Substitutions in a minibinder against a DUF4440 domain-containing protein

The target was a DUF4440 domain-containing protein from Ditylenchus destructor, possibly a single domain of it: MPLSQKEVDCLMHGLEEEFRKAFTDRDAKAIAELYHPQATLVFTGVKCDYGREAILKTYQEFMAAAPAPFQIFPELNAEAANGEYLITRGKYTWKDDEKKHYEQVFKKGADGKYLIYHDEFTP

The starting design was a 68-residue minibinder: EILTLFPYSDGGTEREYFEDRLRAIEAAIERVNRALERAGDGDERARLAAERANLEDLAAVYRDVLSR

The site lay mainly on target strands, where hydrophobic Leu76, Ile87 and Val105 accompanied charged Arg89, Glu103 and Glu120. The binder covered it with an N-terminal loop and two helices. All structures and changes in binding were computed, not measured. Substitutions refer to the binder, and each mutant was built on and compared with the current lead, initially the starting design.

E14Q, Y17H and R68Y together left the modelled interface essentially unchanged. In helix 1, Gln14 still rested on target Leu76, and His17 preserved the tyrosine's hydrogen bond to target Glu103. The terminal Tyr68 lost the salt bridge to target Glu79. None was retained.

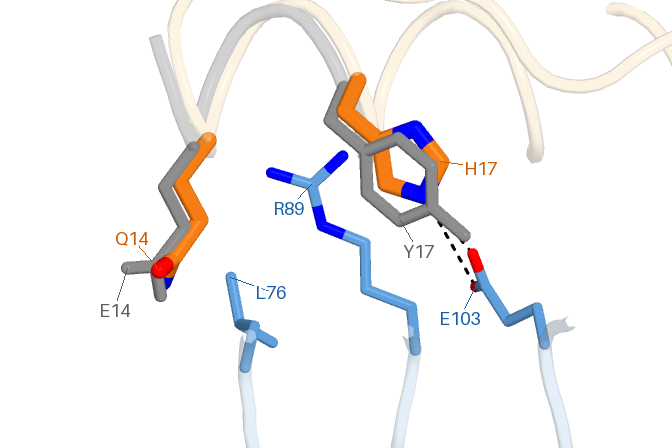
Y17H and E14Q near target Leu76, Arg89 and Glu103, with old side chains gray, new ones orange and target residues blue. Each close-up shows one of several predicted models, with close polar atoms joined by dashes; the description keeps to bonds found in a majority of the models.

With N54H and R68Q, the modelled interface improved, and this mutant became the current lead. In helix 2, Asn54 had bonded to the backbone of target Gln38 and packed against Tyr117. Histidine kept these contacts, reached target Ala39 and Thr40, and added hydrogen bonds to Thr40 and Tyr117. Gln68 gave up the salt bridge to target Glu79 but held its backbone. The polar histidine ring was the likelier contributor, although it was not tested alone.

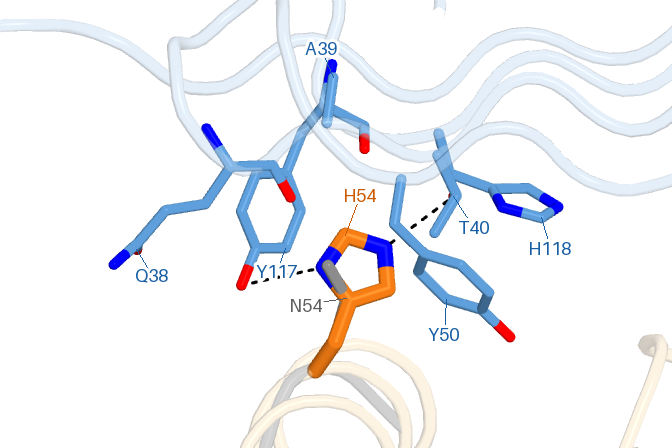
N54H among target Gln38, Ala39, Thr40 and Tyr117.

E1S with E51D made no appreciable difference. The binder's first residue only grazed the target in either form, and the shorter Asp51 in helix 2 lost the glutamate's contact with target Tyr50.

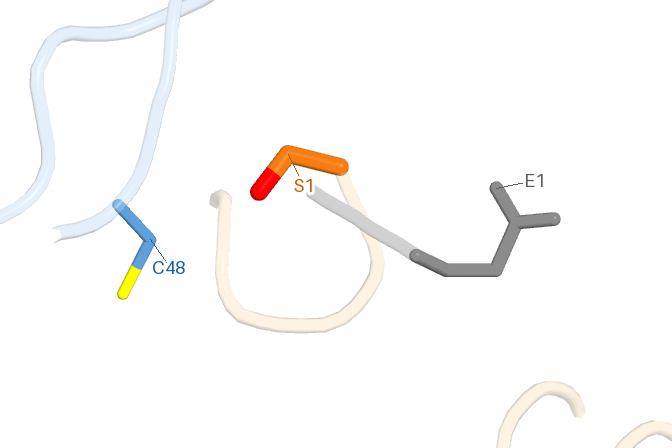
E1S near target Cys48, with the old binder laid onto the new pose.

When T4S accompanied E51D, the modelled interface deteriorated. Loop position 4 remained marginal, Asp51 hydrogen-bonded to target Tyr50, and binder Tyr62 stopped packing against target Glu103. These small shifts offered no clear explanation.

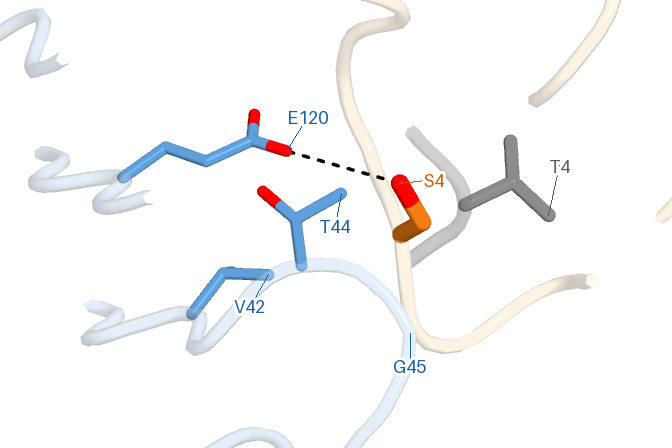
T4S near target Thr44, Gly45 and Glu120.

The combination E51K, L58F and V65I caused the modelled interface to deteriorate sharply. Lys51 left target Tyr50, while Ile65 settled against target Ala80 and Ile87. Phe58 retained the leucine's contacts with target Val105 and His118 but not Tyr117, and binder Phe18, Tyr62 and Asp64 all lost packing. Larger side chains on helix 2 may have disturbed its seating.

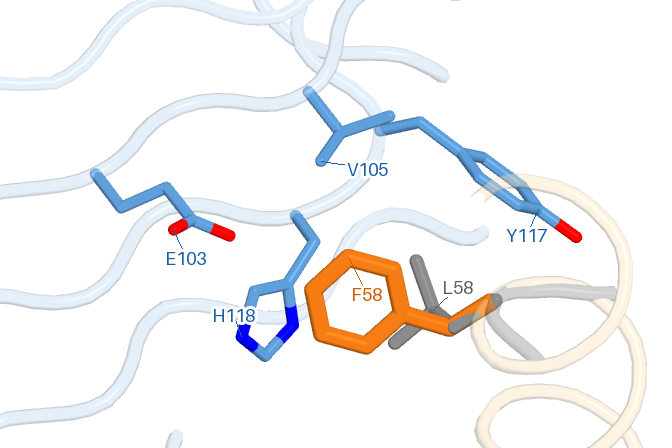
L58F beside target Val105, Tyr117 and His118.

After E14W, H54L and V61Y, the modelled interface deteriorated severely, and the binder could not be placed reliably. Leucine removed the hydrogen-bonding ring at position 54. Large aromatics replaced Glu14, on target Leu76, and Val61, on target Tyr85 and Ile87. Crowding was plausible, but the effects could not be separated.

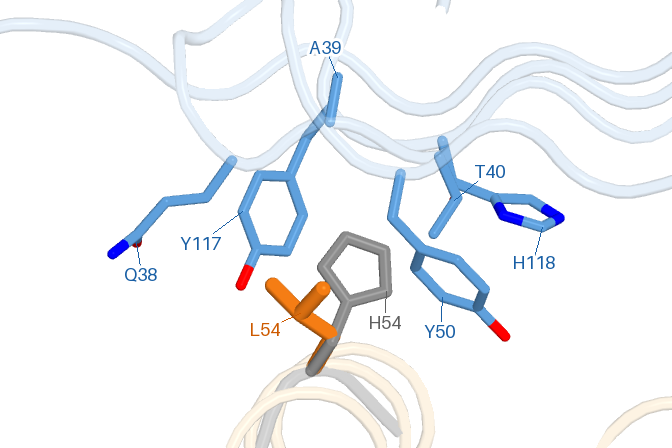
H54L near target Thr40 and Tyr117, with the mutant laid onto the earlier design's pose.

L5Q with E51D produced a modelled interface comparable to the current lead's. Gln5 lost the leucine's packing on target Thr44, and Asp51 only brushed target Tyr50. Binder Thr4 gained a backbone hydrogen bond to target Gly45, suggesting that the loop could settle in several ways.

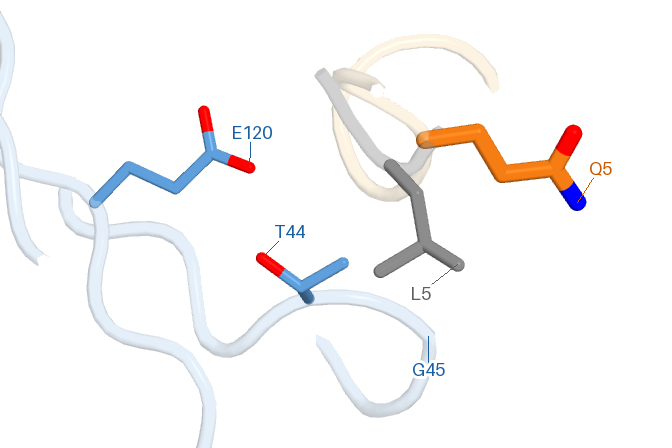
L5Q near target Thr44, Gly45 and Glu120.

The modelled interface deteriorated with T4R and Y62I. Arg4, like the threonine, made only glancing contact. Isoleucine in helix 2 lacked the hydroxyl through which Tyr62 had bonded to target Glu103, and found no stable partner. Binder Phe18 also left target Ile87. Either loss may have contributed.

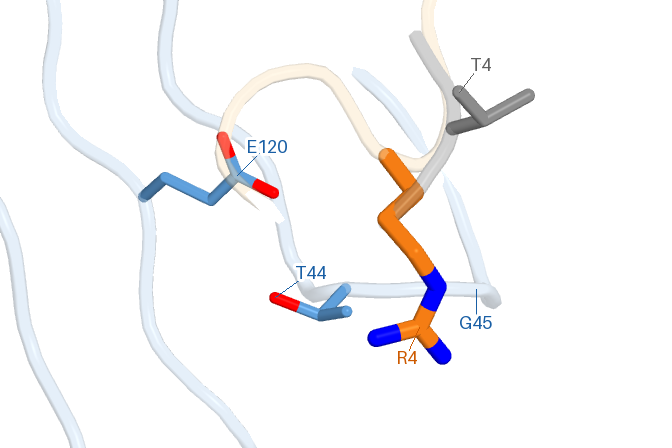
T4R near target Thr44, Gly45 and Glu120.

E1S, F6L and E14D improved the modelled interface, and all were carried into the current lead. Asp14 kept the packing on target Leu76 and added a salt bridge to target Arg89, perhaps because the shorter side chain positioned its carboxylate better. Ser1 remained peripheral, and Leu6 largely relinquished the phenylalanine's contact with target Glu120. Meanwhile, binder Thr4 bonded to the backbone of target Gly45 and packed against Lys47 and Cys48. No single substitution could be credited.

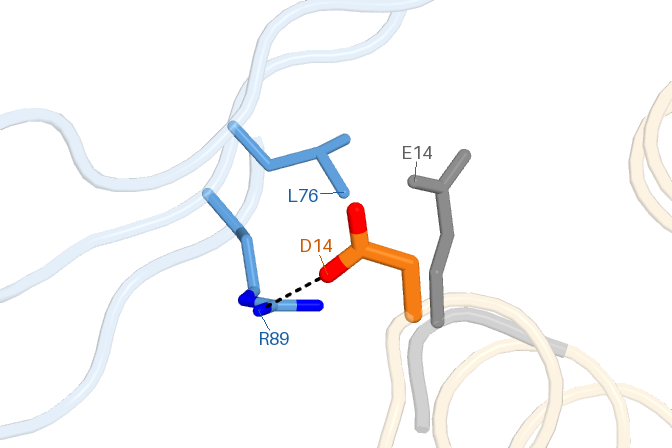
E14D beside target Leu76 and Arg89.

A39S and D64S had a negligible effect. Position 39, between the binder's helices, stayed clear of the target. Ser64 in helix 2 reproduced the aspartate's packing on target Ala80 and its bond to the Ala81 backbone, so a charge appeared unnecessary there.

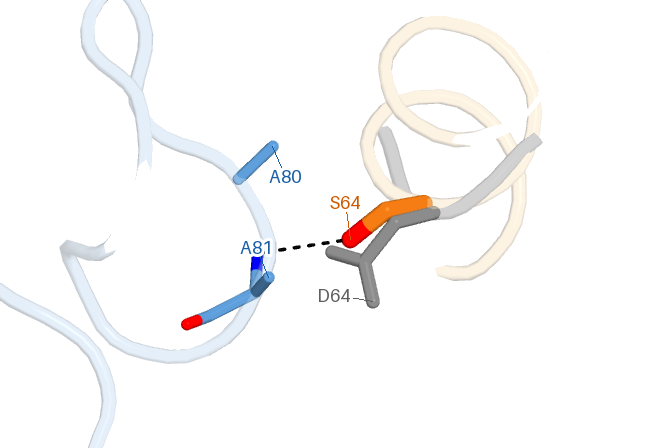
D64S beside target Ala80 and Ala81.

For T4S with G40S, the modelled interface held steady. Ser4 lost contact with target Cys48 but kept the Gly45 hydrogen bond, which uses the main chain and needs no methyl group. Binder loop position 40 did not engage the target with either residue.

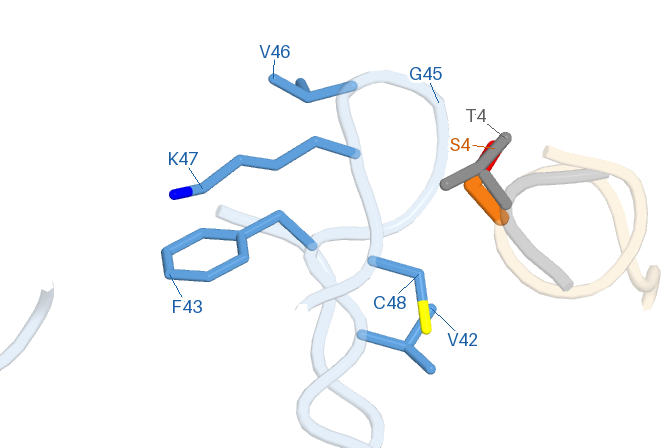
T4S alongside target Gly45, Lys47 and Cys48.

L6Y, A50Y and Y62L yielded no net change. Binder Tyr6 hydrogen-bonded to target His101, and binder Tyr50, extending much farther from helix 2 than alanine, bonded to the backbones of target Gln38 and Ala39. Conversely, Leu62 lost the bond to target Glu103, and binder Thr4 lost its contacts. Gains and losses may have cancelled.

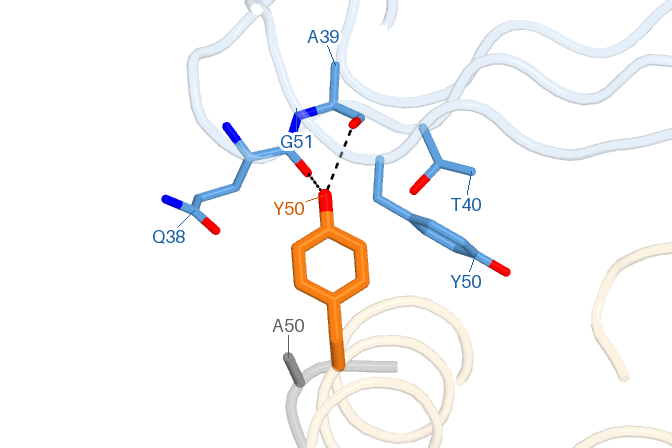
Binder A50Y near target Gln38, Ala39 and Tyr50.

On introducing D14I, R21L and H54P, the modelled interface deteriorated greatly, leaving no dependable pose. These substitutions removed Asp14's charge pairing with target Arg89, Arg21's pairing from helix 1 with target Glu103 and Glu120, and His54's hydrogen-bonding ring. Proline, which lacks a backbone NH, may also have distorted helix 2.

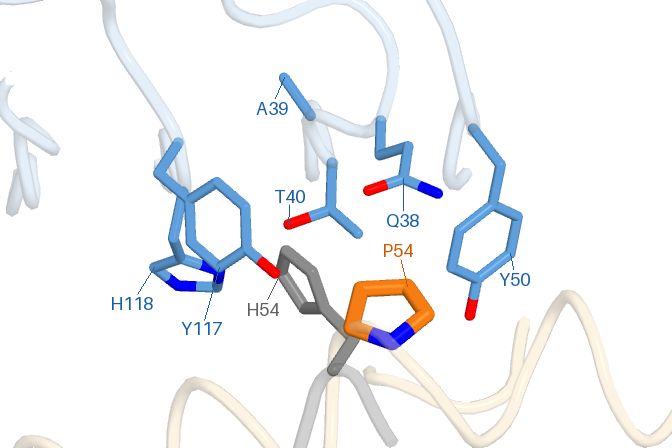
H54P near target Ala39, Thr40 and Tyr117.

D10E, D14E and A27E left the modelled interface about the same. Loop residue Glu10 lost the aspartate's salt bridge to target Lys91, and Glu14 lost the bridge to target Arg89 while staying on Leu76. Position 27 in helix 1 remained out of contact. Neither bridge seemed essential, which cautioned against attributing the earlier gain to Asp14 alone.

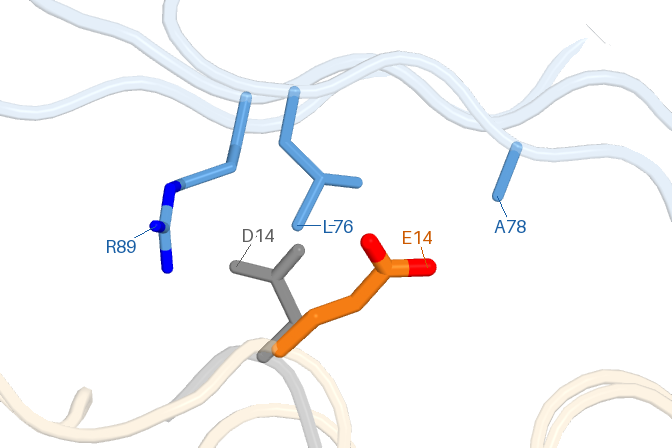
D14E near target Leu76, Ala78 and Arg89.

With Y17Q, H54L and D57V, the modelled interface was similarly little altered. Gln17 exchanged the tyrosine's hydrogen bond to target Glu103 for one to Arg89. Leu54 and Val57 gave up their predecessors' hydrogen bonds but still packed against target Tyr117, reaching His118 and Tyr85, respectively. Hydrophobic packing could apparently replace polar contacts here, so H54L alone was unlikely to explain the earlier loss of a reliable pose.

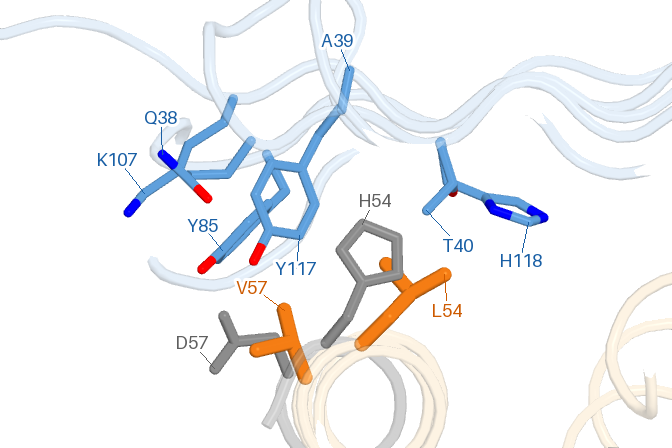
H54L and D57V near target Thr40, Tyr85, Tyr117 and His118.

Pairing G40S with D64S was neutral. Ser40 stayed away from the target, and Ser64 again bonded to the backbone of target Ala81, although this time it did not pack against Ala80.

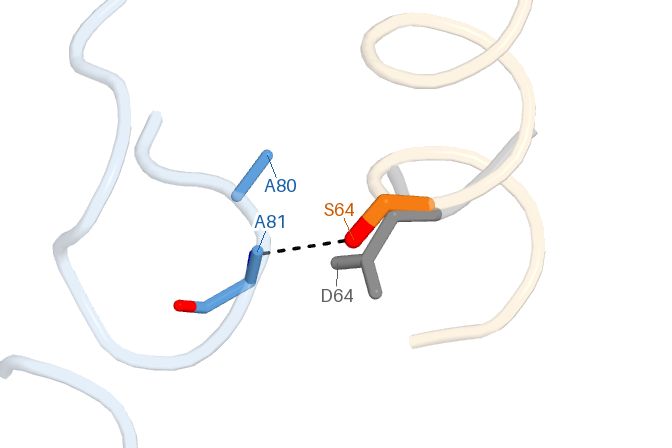
D64S near target Ala80 and Ala81.

L3I, R21E and L58F made the modelled interface deteriorate steeply. Glu21 replaced the arginine's salt bridges with a negative charge close to target Glu103, a likely source of repulsion. Loop residue Ile3 stayed on target Cys48 but traded Thr40 for His118. Phe58 shifted from target Val105 toward Tyr117, and binder Tyr62 again lost packing on target Glu103. Both charge reversal and added bulk were plausible causes.

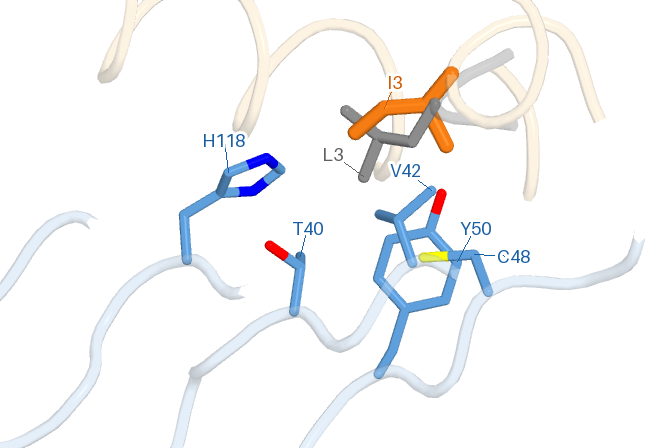
L3I among target Thr40, Cys48 and His118.

D10E, G40S and Q68R left the modelled interface roughly level. Glu10 kept the salt bridge to target Lys91 this time, and Ser40 made no lasting contact. Arg68 replaced the glutamine's hydrogen bonds to target Glu79 with a salt bridge, while binder Thr4 lost its contacts. The binder's C-terminus appeared tolerant of either residue.

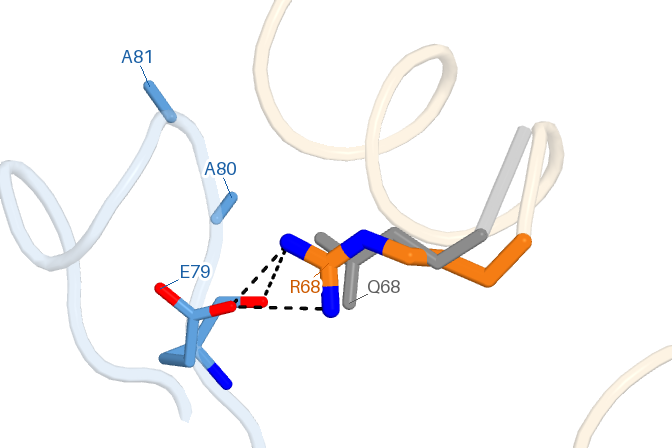
Q68R near target Glu79, Ala80 and Ala81.

The best design overall carried E1S, F6L, E14D, N54H and R68Q, and its confidently modelled interface improved on that of the starting design: SILTLLPYSDGGTDREYFEDRLRAIEAAIERVNRALERAGDGDERARLAAERAHLEDLAAVYRDVLSQ

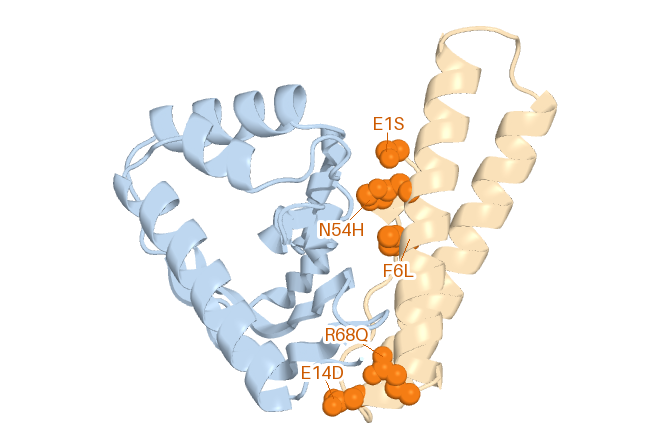
The final complex, with the target pale blue, the binder pale orange and side chains that differ from the start as orange spheres.

The predictions favored a binder that places compact hydrophobic residues on the target's strands and matches the neighboring charges. Binder Phe18 covered target Leu76 and Ile87, Leu58 covered Val105 and His118, and Val61 covered Tyr85 and Ile87. Binder Arg21 paired with target Glu103 and Glu120, supported by the more replaceable hydroxyls of binder Tyr17 and Tyr62 at Glu103. Against target Thr40 and Tyr117, histidine at binder position 54 was favored, although leucine with valine at 57 performed comparably. Position 14 accepted aspartate, glutamate or glutamine over target Leu76, and position 64 accepted aspartate or serine for bonding to the target Ala81 backbone. Positions 27, 39, 40 and 68 were permissive among the residues tried.

The predictions argued against removing or reversing the charge at binder position 21, introducing phenylalanine at 58 or tyrosine at 61, placing large hydrophobic residues at 14, and putting proline at 54. Each occurred only alongside other substitutions, so these cautions remain inferences, best supported at positions 21 and 58, where sharp deterioration recurred.